# Substitutions in a minibinder for a DUF4935 protein

The target is a DUF4935 domain-containing protein from Cyanophyceae.

Target sequence: MNIYVETNFVLELVFQQEQFASCEQILQLCEAGQAQMIIPAYSLAEPHEKLTRQAKSRRDLQQILNNELRQLARTASYTTRINSIRDIESLLVQSSGEERQRFVDYRERFLKSAEVIALTVNILSEAANMKILTI

Starting binder: GISAADLLRIVLAILEAQLASSGGSDSEVIKALIKLVKKAIDEVEEDDDDDDVEVTVVFSKTKKGGLVITLRFRNKKDDDDSGFYIIIIMNN

Predicted structure:
């Protein structure tokens, strides 16, 4: 059995989203040789670019929040409420570092266990008889 | 009409039939795929008033007659993401 995956399968693992447990189990079974995982080379590169853009967005938001919190901190009655906003700011910074480390670790696991292909042309030509049912 | 859950139940029935005929090392992978599809059915059925979930199921064959199942889950509210995509290629 061959299982083809792409960038969003990698991102599901990196972001630990709703299908994370199933995707992790499928990857582990492929690592054990129970099926052959196939992944295009660009799917091991694209997550880095998405993580980089997301980190920039979070840093820009952090700067805006920091400027506003500095203004609000001049009012003593806001000090306690500012502390919960600082927790959100810390999460924005820390989450990017965690996600990058998870991507590095998952990329290594894919490189060791999956067949990395240069293009997806074979899958596209096999899909020529596709019927799409959309709800 | 055909609902997203109905399409996923067709995939589930195919995977369960494949599991029943499996005598080999790929049975655990088929069980993991069944769990993935069951979770997707549960998610689709719990969201009654949300039209932002799109499920695409495509059935095709390889030149050697192997079954190919393409699954795509897409959240219409997600502005920059194409959604979750997996292709299962069963050998003949």
């Amino acid at each position: 059995m061959n299982i083809y995956v792409e960038t969003n399968f990698v991102l599901e693992l990196v972001f630990q989203q709703e299908q994370f447990a199933s995707c992790e189990q499928i990857l582990q079974l492929c690592e054990a040789g129970q099926a052959q995982m196939i992944i295009p080379a660009y799917s091991l590169a694209e997550p880095h670019e998405k993580l980089t853009r997301q980190a920039k967005s979070r840093r820009d938001l952090q700067q805006i929040l920091n400027n506003e919190l500095r203004q609000l901190a001049r009012t003593a009655s806001y000090t306690t409420r500012i502390n919960s906003i600082r927790d959100i700011e810390s999460l924005l910074v820390q989450s990017s570092g965690e996600e990058r480390q998870r991507f590095v670790d998952y990329r290594e696991r894919f490189l060791k266990s999956a067949e990395v292909i240069a293009l997806t042309v074979n899958i596209l030509s096999e899909a020529a008889n596709m019927k799409i049912l959309t709800i | 009409g055909i609902s997203a859950a109905d399409l996923l139940r067709i995939v589930l029935a195919i995977l369960e039939a494949q599991l029943a005929s499996s005598g080999g090392s790929d049975s655990e992978v088929i069980k993991a795929l069944i769990k993935l599809v069951k979770k997707a059915i549960d998610e689709v059925e719990e969201d009654d008033d949300d039209d932002d979930v799109e499920v695409t199921v495509v059935f095709s064959k390889t030149k050697k007659g192997g079954l190919v199942i393409t699954l795509r889950f897409r959240n219409k509210k997600d502005d920059d993401d194409s959604g979750f995509y997996i292709i299962i290629i069963m050998n003949n």

Every structure and outcome here is a computer prediction, and none is a lab measurement.

## L36Q, T56M and S60E

The first candidate combines L36Q, T56M and S60E, and predicted affinity worsens. L36 sits in the binder's second helix, and the other two in its first strand. Neither design docks convincingly, so contacts can't explain the drop. The starting binder remains the baseline, the best design so far.

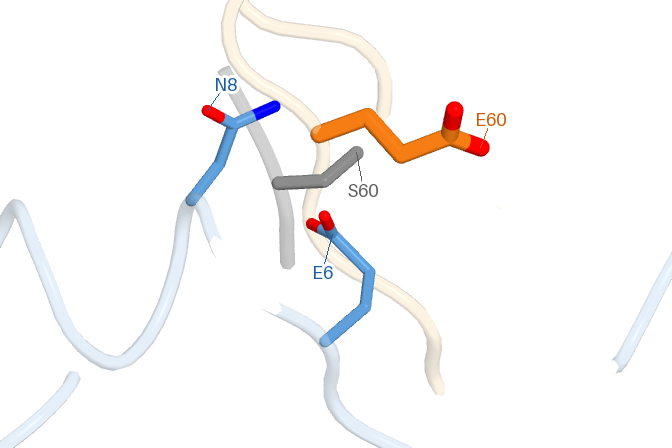
S60E near target E6 and N8, with the old binder overlaid on the new pose, the old side chain gray, the new one orange and target residues blue. Here and below, any dashes link polar atoms that lie close in one sampled model; the description keeps to bonds found in a majority of the models.

## E43D

Carrying E43D, the binder is expected to bind about like the baseline. This second-helix substitution shortens the side chain and keeps its negative charge. There is still no reliable pose, and the baseline stays.

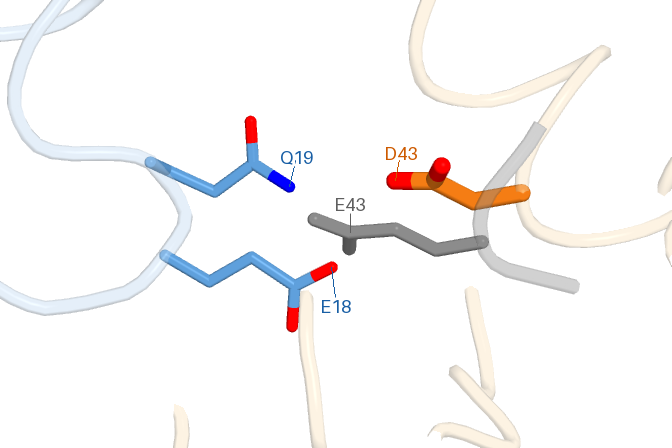
E43D near target E18 and Q19.

## V55L, Y85G and I87Q

Together, V55L, Y85G and I87Q lower predicted affinity. The first strand gains a little bulk, while the third loses an aromatic ring and a branched hydrophobic side chain. Glycine generally destabilizes strands, but without a trustworthy pose that is only a guess at the cause.

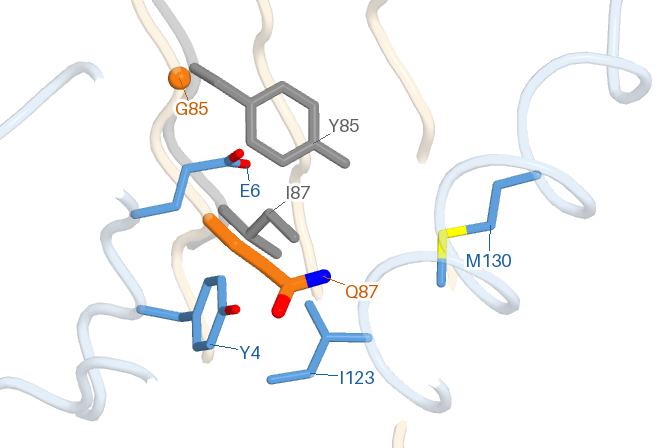
I87Q and Y85G near target Y4, E6, I123 and M130.

## S25P, V29A and D81V

With S25P, V29A and D81V present, the binder's modelled hold loosens. One loop gains a rigid proline, another loses a charge, and the second helix gives up some hydrophobic bulk. Docking remains uncertain, and no single substitution can be blamed.

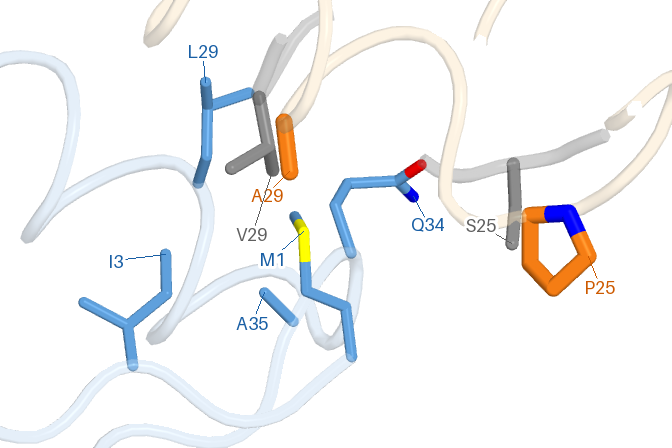
V29A and S25P near target M1, I3, L29, Q34 and A35.

## G83I

If G83I is applied, predicted binding goes down. Isoleucine may restrict the loop leading into the binder's third strand, though there are no dependable contacts to check that against. The starting design is still the baseline.

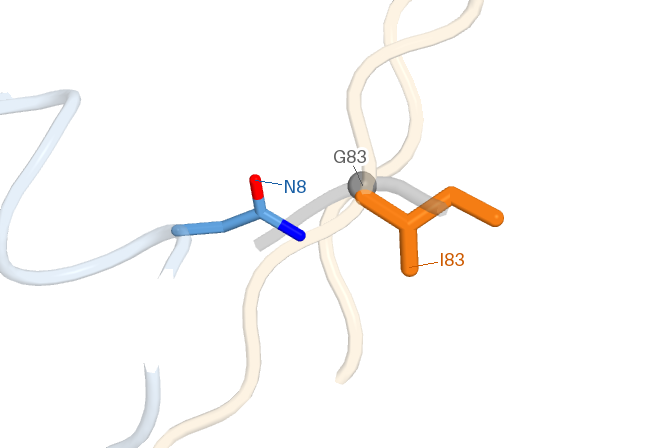
G83I near target N8.

## S25D, F59L and N75R

The thing to know about S25D, F59L and N75R is that they greatly strengthen the predicted interaction. The binder now settles into a credible pose. On its second strand, R75 forms a salt bridge with target E12 and a hydrogen bond to Q17. Loop residue D25 grazes target Q34, and first-strand L59 brushes target M130 and K131.

Arginine's length and positive charge suit that glutamate, making it a tempting explanation, but the three substitutions are never separated. All three enter the new baseline.

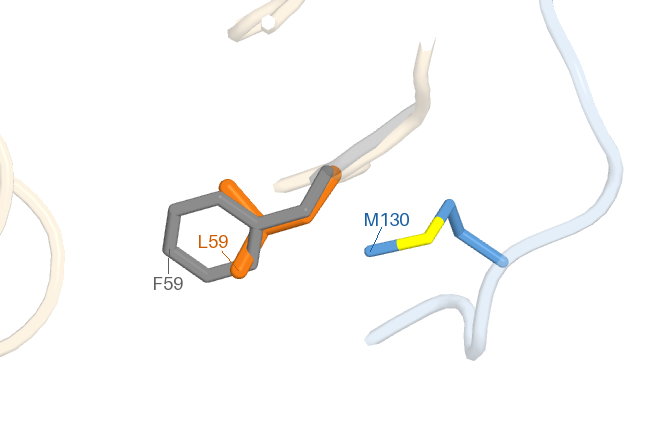
F59L near target M130.

## V29Q, V57M and D81W

Next come V29Q, V57M and D81W, and computed affinity falls sharply. In the baseline, binder V29 nestles against target M1, L29, Q34 and A35. Binder V57 pairs its backbone with target L133, and D81 makes a salt bridge to target K50.

The candidate no longer docks convincingly. A polar glutamine in a mostly hydrophobic patch is one plausible cause, though the other substitutions may contribute. None is kept.

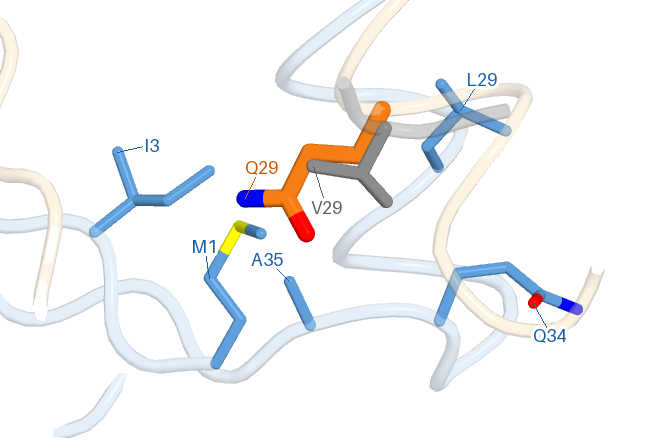
V29Q near target M1, I3, L29, Q34 and A35, with the variant overlaid on the earlier pose.

## L7K, Y85T and I89V

Carrying L7K, Y85T and I89V, the binder is predicted to bind better than the baseline. On its third strand, T85 keeps the tyrosine's packing and backbone hydrogen bond with target E6. V89 preserves the backbone pairing with target N2 while shifting its packing from N2 to Y4. Nearby, binder F84 picks up target N8, F9 and E12.

There are costs. In the first helix, L7 lay against target L133 and I135, whereas K7 only skims I135, and some hydrophobic packing disappears elsewhere. Compact, branched threonine and valine may help the strand seat itself, but the credit is shared. All three carry forward.

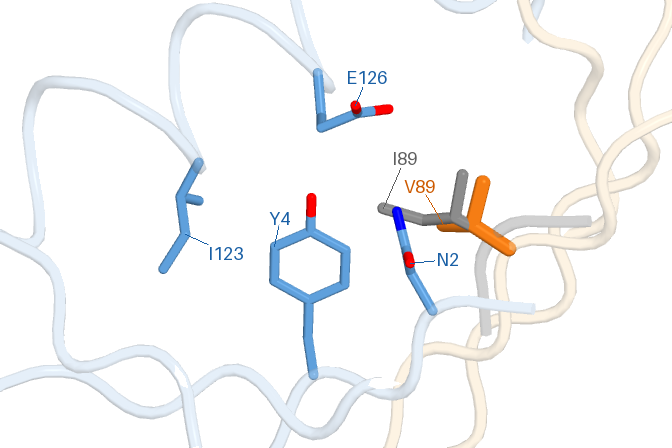
I89V near target N2, Y4, I123 and E126.

## V58T

V58T leaves predicted affinity essentially unchanged. This first-strand position goes from glancing contact with target I132 to fuller packing. Threonine has nearly the shape of valine, which may be why it matters so little. The baseline keeps valine.

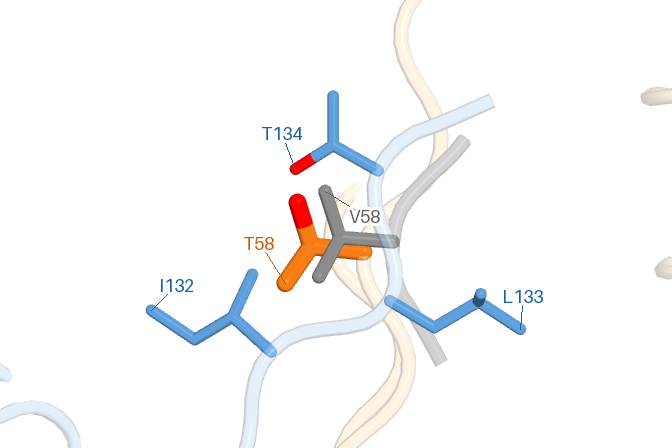
V58T near target I132, L133 and T134.

## N91P

With N91P in place, the modelled grip holds about steady. Asparagine and proline alike only brush target M1 from the binder's tail. Binder V57 and V58 gain packing against target I135 and I132, without a clear payoff, and the baseline stands.

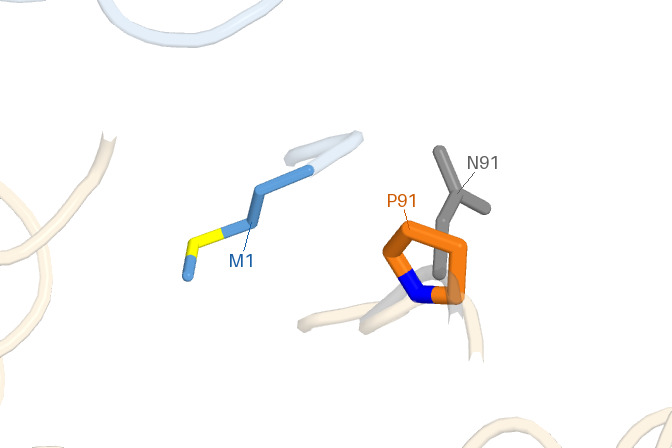
N91P near target M1.

## V29K

If V29K is applied, predicted binding drops steeply. Lysine keeps the contact with target M1 but loses L29, Q34 and A35. The pose shifts, and neighboring binder residues E28, I30 and A32 lose packing too, despite gains at K7 and L36.

This time position 29 changes alone. The patch seems to need a compact hydrophobic side chain, which also fits the losses in the candidates containing alanine or glutamine here. Valine stays.

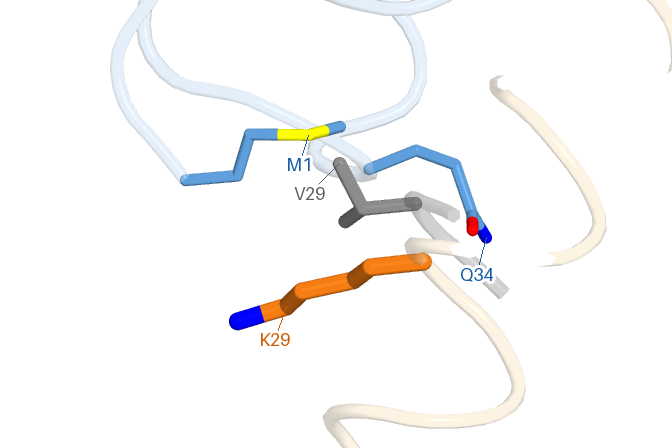
V29K near target M1 and Q34, with the old binder overlaid on the new pose.

## D81N

D81N leaves the predicted interaction much as it was. Neutral asparagine gives up the salt bridge with target K50 and only grazes that residue and L11. Binder D80 takes over the bridge, suggesting that this acidic loop has a spare partner for the lysine. The baseline is unchanged.

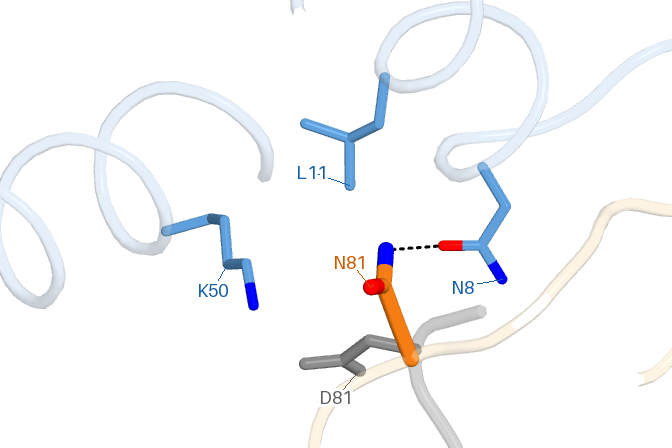
D81N near target N8, L11 and K50.

## L36F

With L36F, computed affinity worsens. Binder L36 rests on target S22 and makes a backbone hydrogen bond with Q19. Phenylalanine keeps both and adds packing against Q19 and C23.

Elsewhere, however, binder R75 and D81 lose their salt bridges to target E12 and K50. The larger ring may win local contact at the expense of the overall fit. Leucine stays.

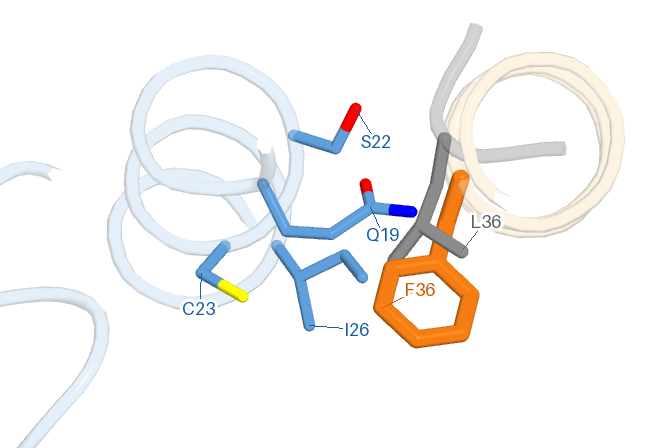
L36F near target Q19, S22, C23 and I26.

## K39S

Carrying K39S, the binder is expected to bind better than the baseline. The lysine, on the second helix, simply lay against target Q19. Serine hydrogen-bonds to it, with both side chain and backbone involved.

Binder L36 trades its own hydrogen bond to Q19 for packing on target Q19 and I26, and the D81 salt bridge disappears. A small polar residue probably lets the helix settle more neatly here. K39S joins the baseline.

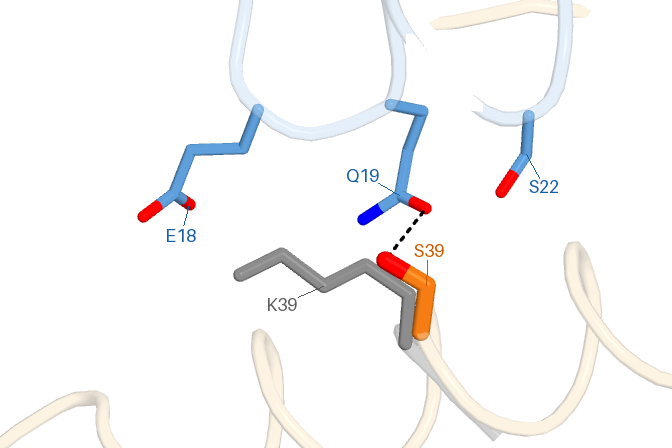
K39S near target E18, Q19 and S22.

## V58T with serine at 39

On this baseline, V58T keeps predicted affinity about the same. Valine now sits against target T134, while threonine hydrogen-bonds to T134 and contacts K131. Binder K61 gains a backbone pairing with target N129, but I10 loses target I135. The gains and loss may cancel, and the substitution is not kept.

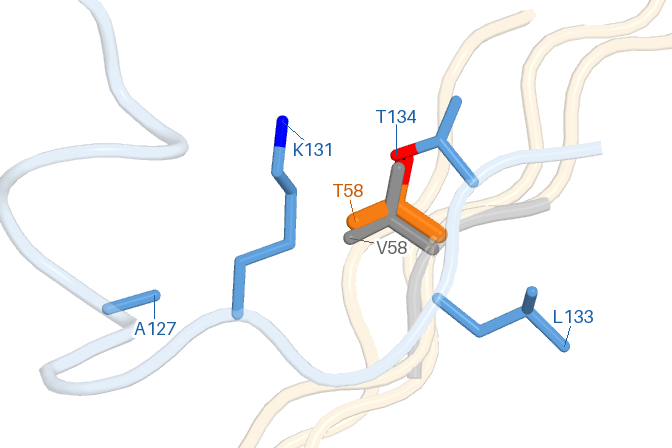
V58T near target A127, K131, L133 and T134.

## V58T, F84V and I87T

With V58T, F84V and I87T together, the modelled hold loosens dramatically. Binder T58 again hydrogen-bonds to target T134. V84 keeps the phenylalanine's contact with target Q19 and adds E12 and C23. T87 retains isoleucine's backbone pairing with target Y4 and its packing on Y4 and I123.

Those contacts don't explain the fall. Since V58T alone makes little difference, suspicion rests on the other two, which both remove hydrophobic bulk from the third strand.

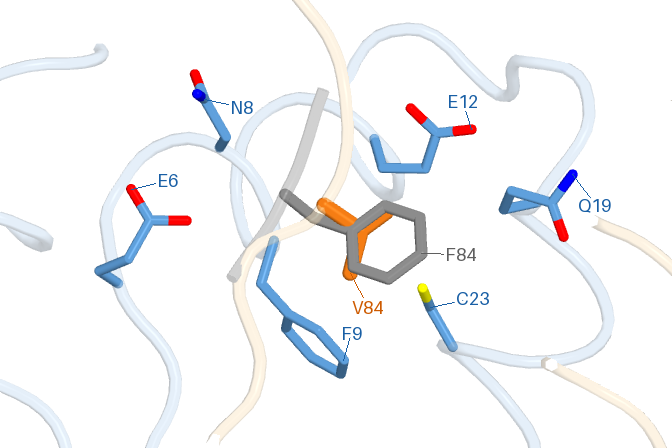
F84V near target E6, N8, F9, E12, Q19 and C23.

## The resulting design

The best design overall is the K39S candidate, which also carries L7K, S25D, F59L, N75R, Y85T and I89V. It has a confidently modelled interface and is predicted to bind far better than the start.

Final binder: GISAADKLRIVLAILEAQLASSGGDDSEVIKALIKLVKSAIDEVEEDDDDDDVEVTVVLSKTKKGGLVITLRFRRKKDDDDSGFTIIIVMNN

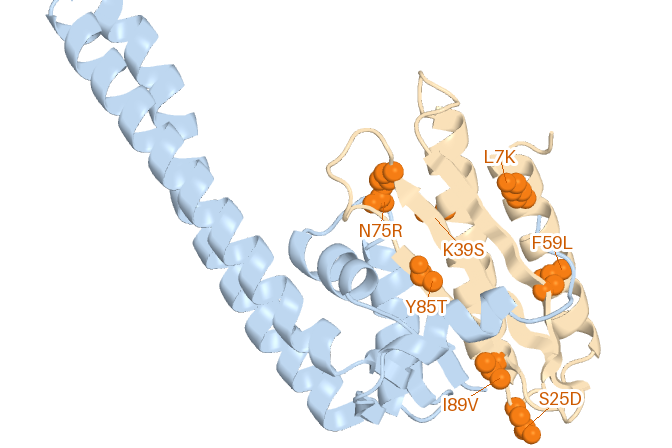
The whole final complex, with the target pale blue, the binder pale orange and side chains that differ from the start as orange spheres.

## What this target wants

The predictions favor a binder that pairs strands with both ends of the target chain. Binder positions 85, 87 and 89 hydrogen-bond to target E6, Y4 and N2, while 57 and 59 pair with target I135 and L133. Branched residues suit the third strand, and F84 and I87 look worth keeping, although they are only ever changed in groups.

Along the second helix, the predictions favor compact, hydrophobic valine at 29, leucine over phenylalanine at 36, and a small hydrogen-bonding serine at 39, facing target Q19. Arginine at 75 complements target E12, though its individual contribution is unknown. Positions 58, 81 and 91 tolerate threonine, asparagine and proline, respectively.

The predictions argue against a long charged side chain at 29, extra bulk at 36, and shrinking 84 and 87 together. Added local contacts count for little unless the rest of the interface still fits.